The target is a YopX protein domain-containing protein.

Target sequence: MRDILFKAKRLSDGAWVEGYLYRLHDSLNPFIMLRNRHGEAYEVDPSTVCEYTGLTNRNRKKIFEGDIIRWTNWKGEQKEAPVCYDPEWNRFCVWLNGAESMGANKHLSTSGIEIISNIHDGEGGQ

Starting nanobody binder, numbered sequentially along the chain: QVQLVESGGGLVQPGRSLRLSCAASGYIRNTLNMAWYRQAPGKQRELVASIISPEFIGYADSVKGRFTISRDNGKNTVYLQMNSLKPEDTAVYYCNVLRSSYWGQGTQVTVSS

This is the structural model for those sequences.
């Protein structure tokens, strides 16, 4: 059973925080409650909220929505792409051949994934 | 269900610019692949541009260098900046979440003298 986890950038300093996502009735922005005993919670930027895919790489790092990942395909070629959501199949994927080809994707399922960054870590994160 | 509303179309002379907007009425994941399509009368709908993030953008060859797609996740809005418009760009332009049934109603762009 997959943990329902998220990460997002907290508004106070832009640092990534990970945990349980929730909203308060009176709050414009969501919060993330950390998975620690102290119950720490932080207001986060809603535009940076990334869902945990349920997959970890070999270094025990959780792979989240929006992570830019690198892997080697069966031909030995290195590929890089952001982890995206496929609404047709309700699953996480990567788009093959970039946006230029726009049709092909691959279900996110391999353990050979390196996490490089996230789409929200760059300048001009629009 | 999310609704998409396109705007910004119109009648313009060749060489001019237009900016299309696609506003979503509900939450849209930042990692959905958002796209602009166009359909001229009697032709099949064709993909014009797509965007996941500023670093992961695609364009049809016919619009590269002239059109720019962008996305403002804070406003749930996708834009298409169309420069150096040609009569061949005349079409109804549609916004869509790629591989989904989330379609807008379209906005007409007409380029003629």
């Amino acid at each position: 059973m997959r943990d329902i986890l998220f990460k997002a950038k907290r508004l106070s300093d832009g640092a990534w925080v990970e945990g349980y996502l929730y909203r308060l009735h009176d709050s414009l922005n969501p919060f993330i409650m950390l998975r620690n005993r102290h119950g720490e919670a932080y207001e986060v930027d809603p535009s940076t909220v990334c869902e945990y895919t349920g997959l970890t790489n070999r270094n025990r790092k959780k792979i989240f929505e929006g992570d830019i990942i690198r892997w080697t395909n069966w031909k030995g070629e290195q590929k890089e792409a952001p982890v995206c959501y496929d609404p047709e199949w309700n699953r996480f994927c990567v788009w093959l051949n970039g946006a230029e080809s726009m049709g092909a994707n691959k279900h996110l399922s391999t353990s050979g994934i390196e996490i490089i960054s996230n789409i929200h870590d760059g300048e001009g994160g629009q | 269900q999310v609704q998409l509303v396109e705007s910004g179309g119109g009648l313009v002379q060749p060489g001019r610019s237009l900016r299309l907007s696609c506003a979503a009425s509900g939450y849209i994941r930042n990692t959905l692949n958002m796209a602009w399509y166009r359909q001229a009368p009697g032709k099949q709908r064709e993909l014009v541009a797509s965007i996941i993030s500023p670093e992961f953008i695609g364009y049809a060859d016919s619009v590269k260098g002239r059109f720019t797609i962008s996305r403002d996740n804070g406003k749930n809005t996708v834009y298409l900046q169309m420069n150096s418009l040609k009569p061949e760009d005349t079409a109804v332009y549609y916004c869509n979440v790629l591989r989904s049934s989330y379609w807008g109603q379209g906005t007409q762009v007409t380029v003629s003298s």

All structures and binding outcomes here come from computation, and none has been measured.

Q: In round 1, is the N30S, E55R variant predicted to bind better than the starting design, worse, or the same?

A: Better, and it becomes the running best. In CDR1, N30 hydrogen-bonds to the backbone of the target's S47 and rests against H120, whereas the shorter serine hydrogen-bonds to H120 itself. In CDR2, position 55 grazes the target's I68 before and after, with arginine also brushing S117. The binder's T31 loses a backbone hydrogen bond to target Y85. The new bond or the charge reversal near an acidic surface could help, but their effects cannot be separated.

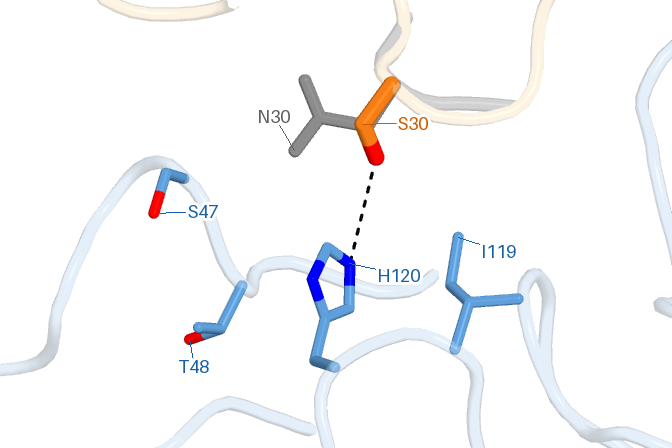
N30S near target S47 and H120, with the old side chain gray, the new one orange and target residues blue. In every panel, a dashed line is a polar contact in that particular model; the text counts only contacts that most of the models share.

Q: Is the target expected to be bound less tightly after T31I and S100R in round 2?

A: Yes, less tightly, so both are dropped. T31 in CDR1 hydrogen-bonds to the target's E65 and lies against C84. Isoleucine touches E65 and I119 but has no hydroxyl to make that bond. In CDR3, S100 sits against target P87, while arginine only skims E88. The binder shifts, and its L32 also leaves P87. Losing a polar anchor and close packing may outweigh a new bond from binder S30 to the backbone of target V49.

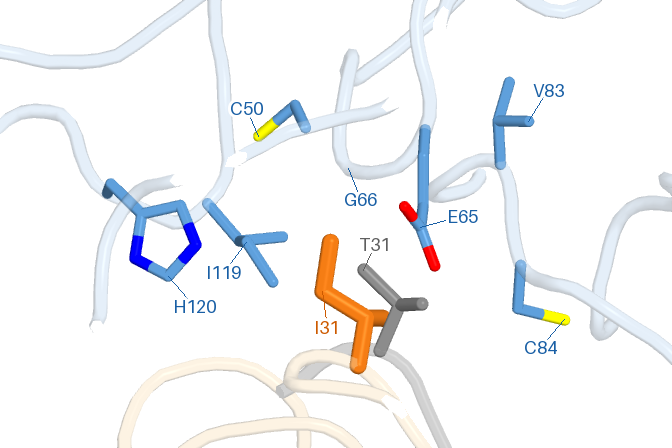
T31I among target E65, C84 and I119.

Q: What consequence do P54N and R99K have for predicted binding in round 3?

A: It becomes weaker, and the running best stands. Position 54 in CDR2 makes no lasting contact either way. R99 in CDR3 forms salt bridges with the target's D86 and E88 and lies against W95. Lysine keeps E88 and W95 and reaches target A99, but loses D86 and a backbone hydrogen bond with E88. Arginine's broad, forked tip probably spans the acidic residues better, though removing proline could also loosen CDR2.

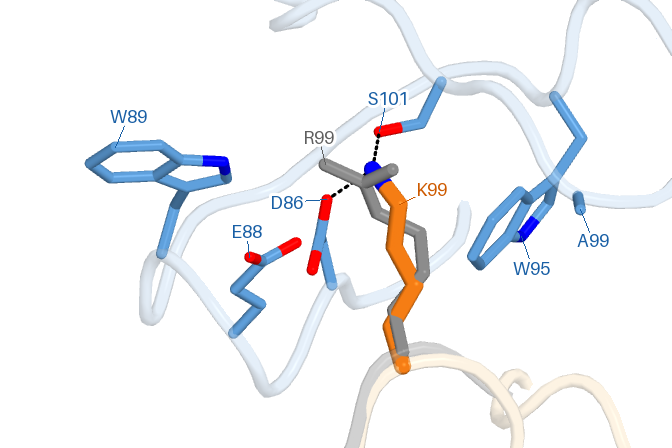
R99K beside target D86, E88 and W95.

Q: Is modelled binding impaired by S30G and R99D in round 4?

A: Yes, severely, and neither is kept. The variant cannot be placed reliably on the target, so its contacts are unknown. Glycine removes the hydroxyl that bonds to the target's H120. Aspartate puts a negative charge where R99 pairs with target D86 and E88, making repulsion a likely contributor.

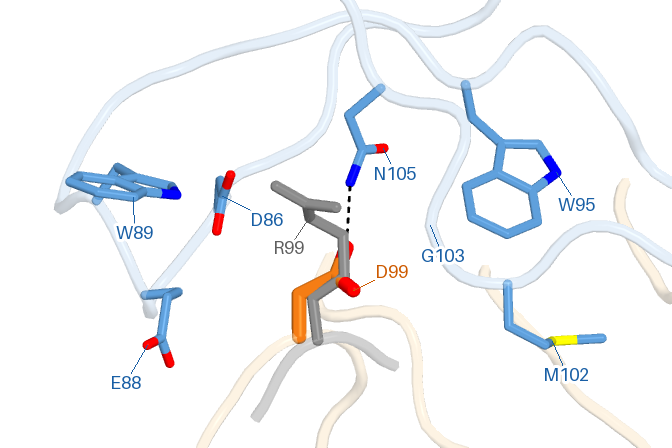
R99D with target D86, E88 and W95.

Q: Plainly, are F56L and R99V predicted to help or harm binding in round 5?

A: They harm it greatly and are discarded. No dependable binding position emerges. F56 in CDR2 covers the target's I68, A81 and P82, a nonpolar patch that leucine would cover with less surface. Valine at 99 has neither the charge nor the reach for arginine's salt bridges. Either loss could matter.

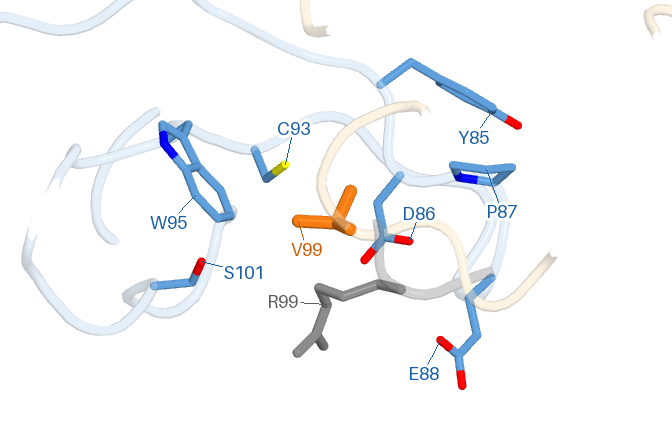
R99V near target D86, E88 and W95.

Q: Does the L32V, F56W variant of round 6 come out better, worse or tied in predicted binding?

A: Better, and both mutations enter the running best. In CDR1, valine keeps leucine's contacts with the target's Y85 and P87. Tryptophan at 56 stays on target A81 and P82 and trades I68 for E80. The binder's T31 regains its backbone bond with Y85 and V97 meets P87, although R99 loosens its hold around E88. The broader ring may suit the target's strand surface, and the smaller valine may let CDR1 settle closer.

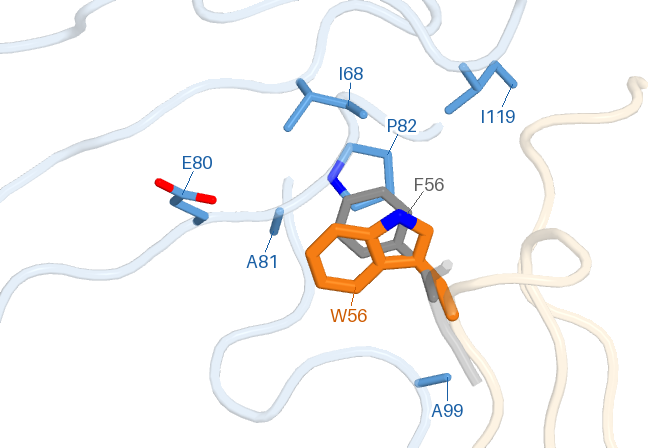
F56W over target I68, E80, A81 and P82.

Q: Should we expect the target to be bound less tightly after I52T and I57V in round 7?

A: Yes, much less tightly, so the running best is unchanged. Both positions lie in CDR2. Threonine at 52 touches the target's P82 and C84 just as isoleucine does, and neither residue at 57 has a stable contact. The contacts do not explain so large a drop. One possibility is that a hydroxyl is costly to bury against this nonpolar surface.

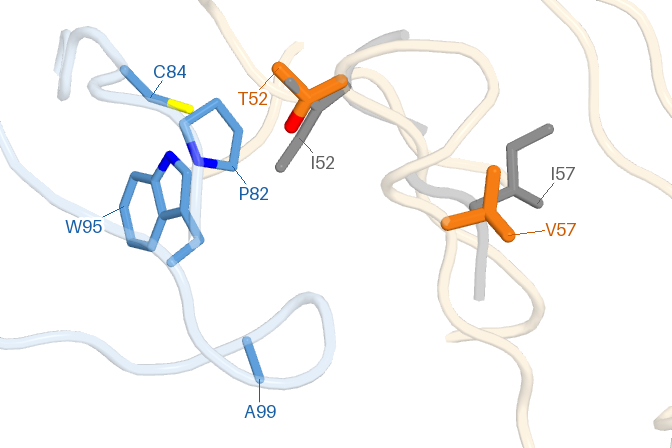
I52T and I57V with target P82, C84 and W95.

Q: What do R29Y and S101G do to computed binding in round 8?

A: It becomes far weaker, with no trustworthy placement on the target, and both are rejected. R29 in CDR1 forms salt bridges with the target's E51 and E65 and leans on Y85. Tyrosine offers a surface for packing but no positive charge. S101 in CDR3 only brushes target E88, so the missing salt bridges seem the likelier cause, though glycine could also make the loop floppier.

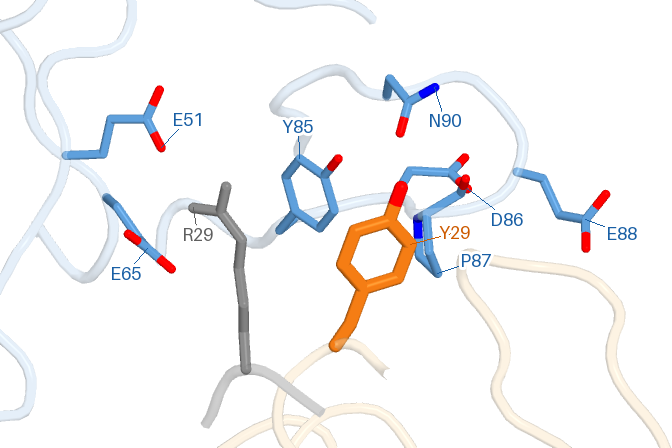
R29Y, laid onto the earlier design's pose, near target E51, E65 and Y85.

Q: Do T31W and S100H impair predicted binding in round 9?

A: Yes, badly, and neither goes forward. How this variant would sit on the target is uncertain. T31 nestles against the target's E65 and C84, hydrogen-bonding to E65 and, through its backbone, to Y85. Tryptophan lacks the hydroxyl and is probably too bulky for that spot. Histidine also adds bulk at 100, where serine only skims target E88.

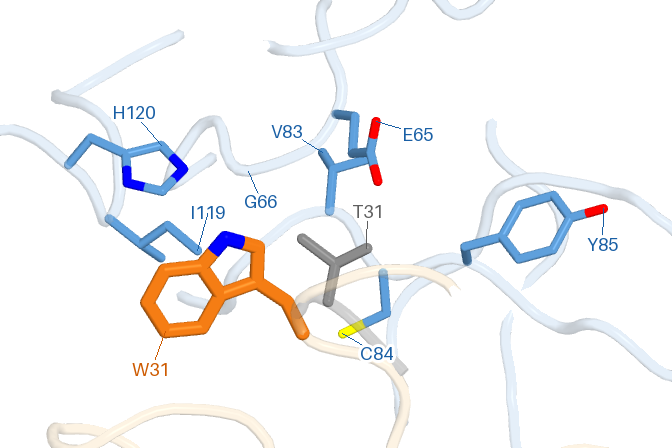
T31W, laid onto the earlier design's pose, among target E65, C84 and Y85.

Q: In plain terms, are V97L and R99L expected to help or harm binding in round 10?

A: They harm it and are set aside. At 97 in CDR3, leucine touches the target's P87 as valine does. At 99, leucine preserves the contact with target W95 but gives up the salt bridge to D86. This suggests that nonpolar contact alone cannot replace arginine's charge.

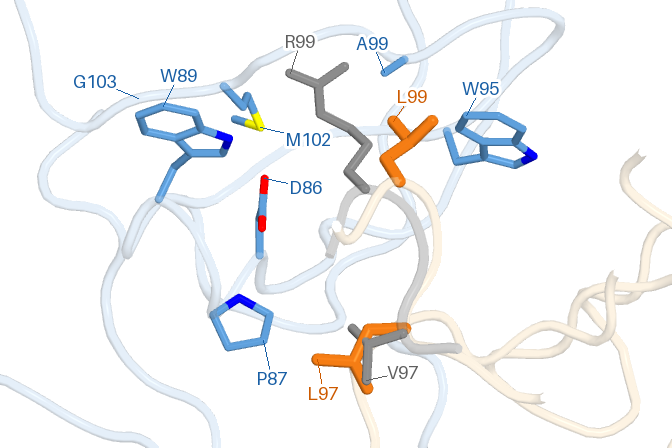
V97L and R99L with target D86, P87 and W95.

Q: How should the I52L, L98F variant of round 11 be tagged for predicted binding: better, worse or a tie?

A: Better, making it the new running best. Leucine at 52 keeps the target's P82 and exchanges C84 for I119. At 98 in CDR3, phenylalanine lies against target W95 as leucine does, but brings a flat aromatic face. The binder shifts, and its R99 regains close contact with D86 and E88, including the backbone bond to E88. Meanwhile binder N33 eases off W95 and V97 leaves P87. Ring-to-ring contact and a better-seated R99 may both contribute.

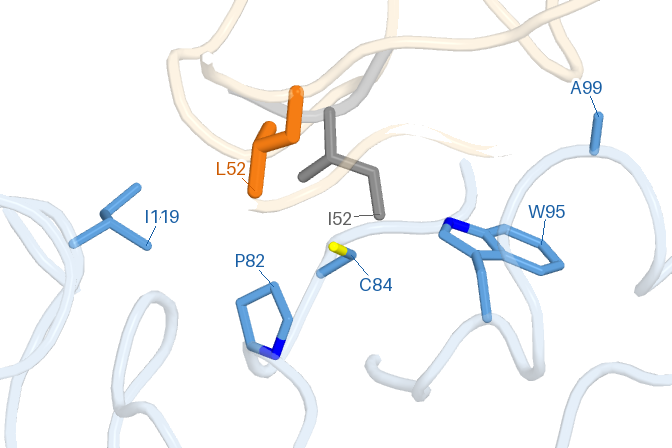
I52L beside target P82, C84 and I119.

Q: Is the target predicted to be held less tightly after F98L and S100Y in round 12?

A: Yes, less tightly, so F98 and S100 stay. The restored leucine still touches the target's W95, while tyrosine at 100 lies against E88 instead of P87. The binder shifts and gains some contacts, but its R55 and W56 lose their salt bridge and packing, respectively, with target E80. The result fits a preference for an aromatic residue at 98, a small one at 100, or both.

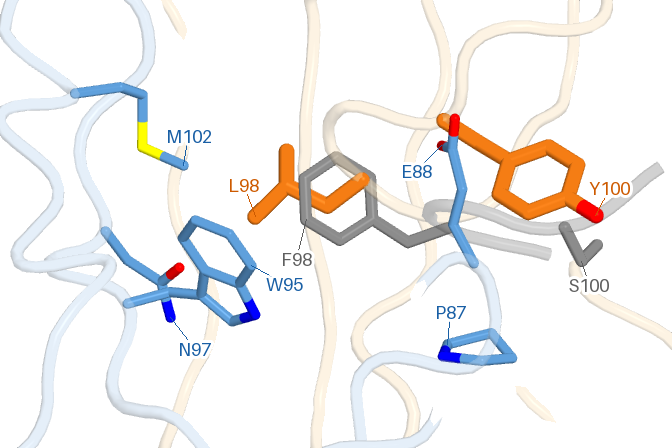
F98L and S100Y with target P87, E88 and W95.

Q: What is the modelled consequence of I57T and S100N for binding in round 13?

A: Binding becomes much weaker, and both are dropped. Position 57 goes from brushing the target's G98 to brushing W95. Asparagine at 100 loses serine's contact with P87 and only grazes E88. As the binder shifts, its N33 and L52 meet W95, but F98 leaves that ring and R55 loses its salt bridge to E80. The damage may therefore come from rearrangement across the interface.

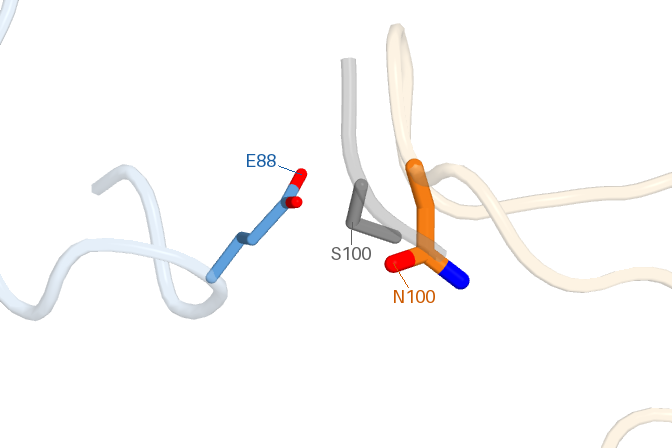
S100N near target E88, with the old binder laid onto the new pose.

Q: Are N33P and I57T predicted to impair binding in round 14?

A: Yes, and the running best remains. Proline at 33 in CDR1 presses against the target's C84 and W95, which asparagine only skims, and threonine at 57 has no lasting contact. Binder S50 and L52 also gain W95, but T31 loses C84, and R55 and W56 both lose E80. The added packing apparently fails to repay those losses. I57T appears in this round and the previous one, but never alone, so its share is unclear.

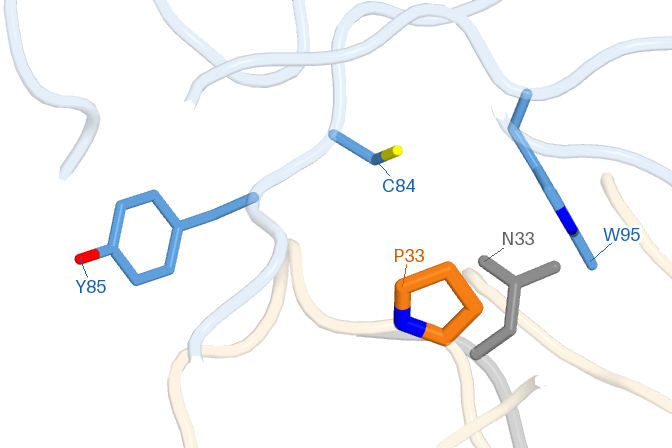
N33P beside target C84, Y85 and W95.

Q: Put simply, do N33G and G58S help or harm computed binding in round 15?

A: They harm it, and neither is retained. Glycine at 33 loses a faint contact with the target's C84 and still grazes W95. Serine at 58 in CDR2 brushes target N97 and G98 but no longer A99. The binder's L52 and W56 gain W95, while R99 loses it, R55 comes off target E123 and framework L47 leaves A99. Small changes at lightly touching positions seem able to unsettle their neighbors.

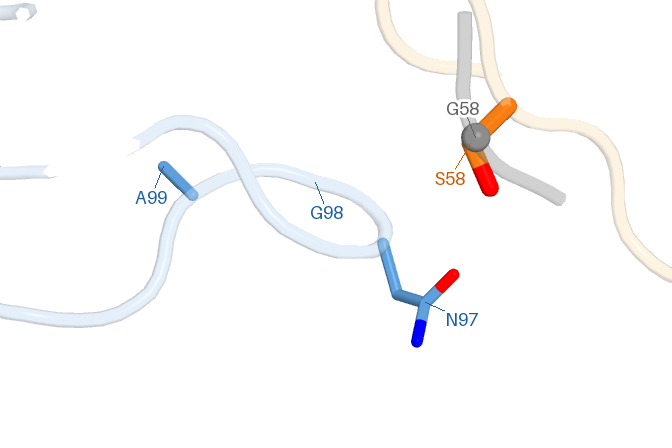
G58S near target N97, G98 and A99.

Q: Is the S50T, R55M variant of round 16 better, worse or tied in predicted binding?

A: Far worse, with no reliable binding position, so both are rejected. S50 in CDR2 just brushes the target's G98 and A99, and threonine's extra methyl could crowd them. In the running best, R55 forms a salt bridge with target E80 and hydrogen-bonds to the backbone of E123. Methionine is long but can replace neither interaction, which plausibly explains much of the loss.

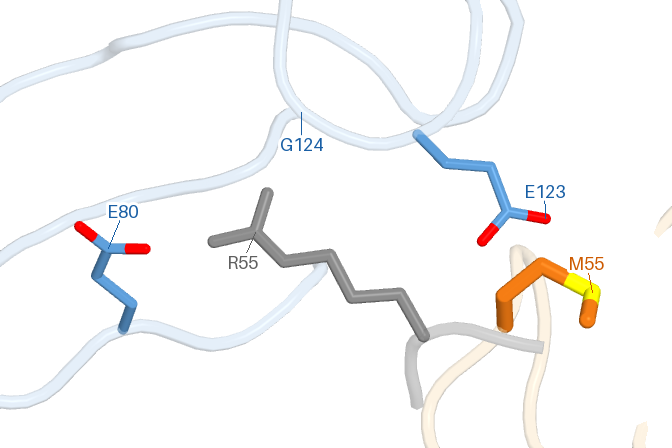
R55M, laid onto the earlier design's pose, near target E80 and E123.

The overall best is the round 11 design, carrying N30S, L32V, I52L, E55R, F56W and L98F. It is predicted to bind far better than the start, with a confidently modelled interface.

Final sequence: QVQLVESGGGLVQPGRSLRLSCAASGYIRSTVNMAWYRQAPGKQRELVASILSPRWIGYADSVKGRFTISRDNGKNTVYLQMNSLKPEDTAVYYCNVFRSSYWGQGTQVTVSS

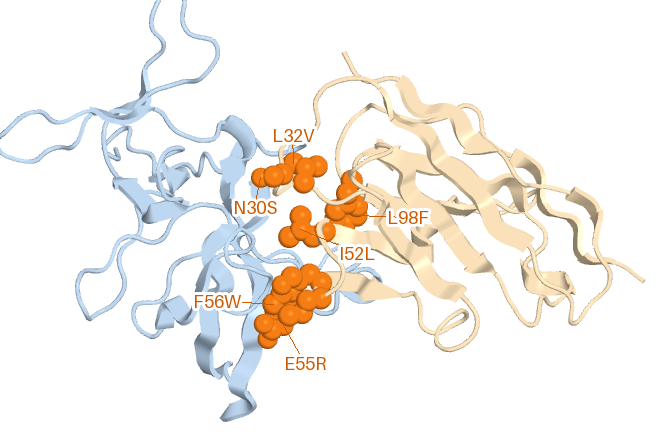
The whole final complex, with the target pale blue, the binder pale orange and the side chains that differ from the start as orange spheres.

Because mutations come in pairs, preferences at single positions are inferences. The predictions favor binder arginines facing the target's acidic residues: R29 at E51 and E65, R55 at E80, and R99 at D86 and E88. They also favor nonpolar side chains between these anchors, with V32 on the target's Y85 and P87, L52 on P82 and I119, and the aromatic W56 and F98 on the I68, A81 and P82 patch and on W95, respectively. Small hydroxyl-bearing residues suit binder positions 31, which bonds to target E65, 53, which bonds to E123, and 100, which rests on P87.

The predictions argue against replacing those arginines, even with lysine at 99, enlarging 31 or 100, or making 52 polar. They also discourage buying extra contact with the target's W95 at the expense of the salt bridge to E80.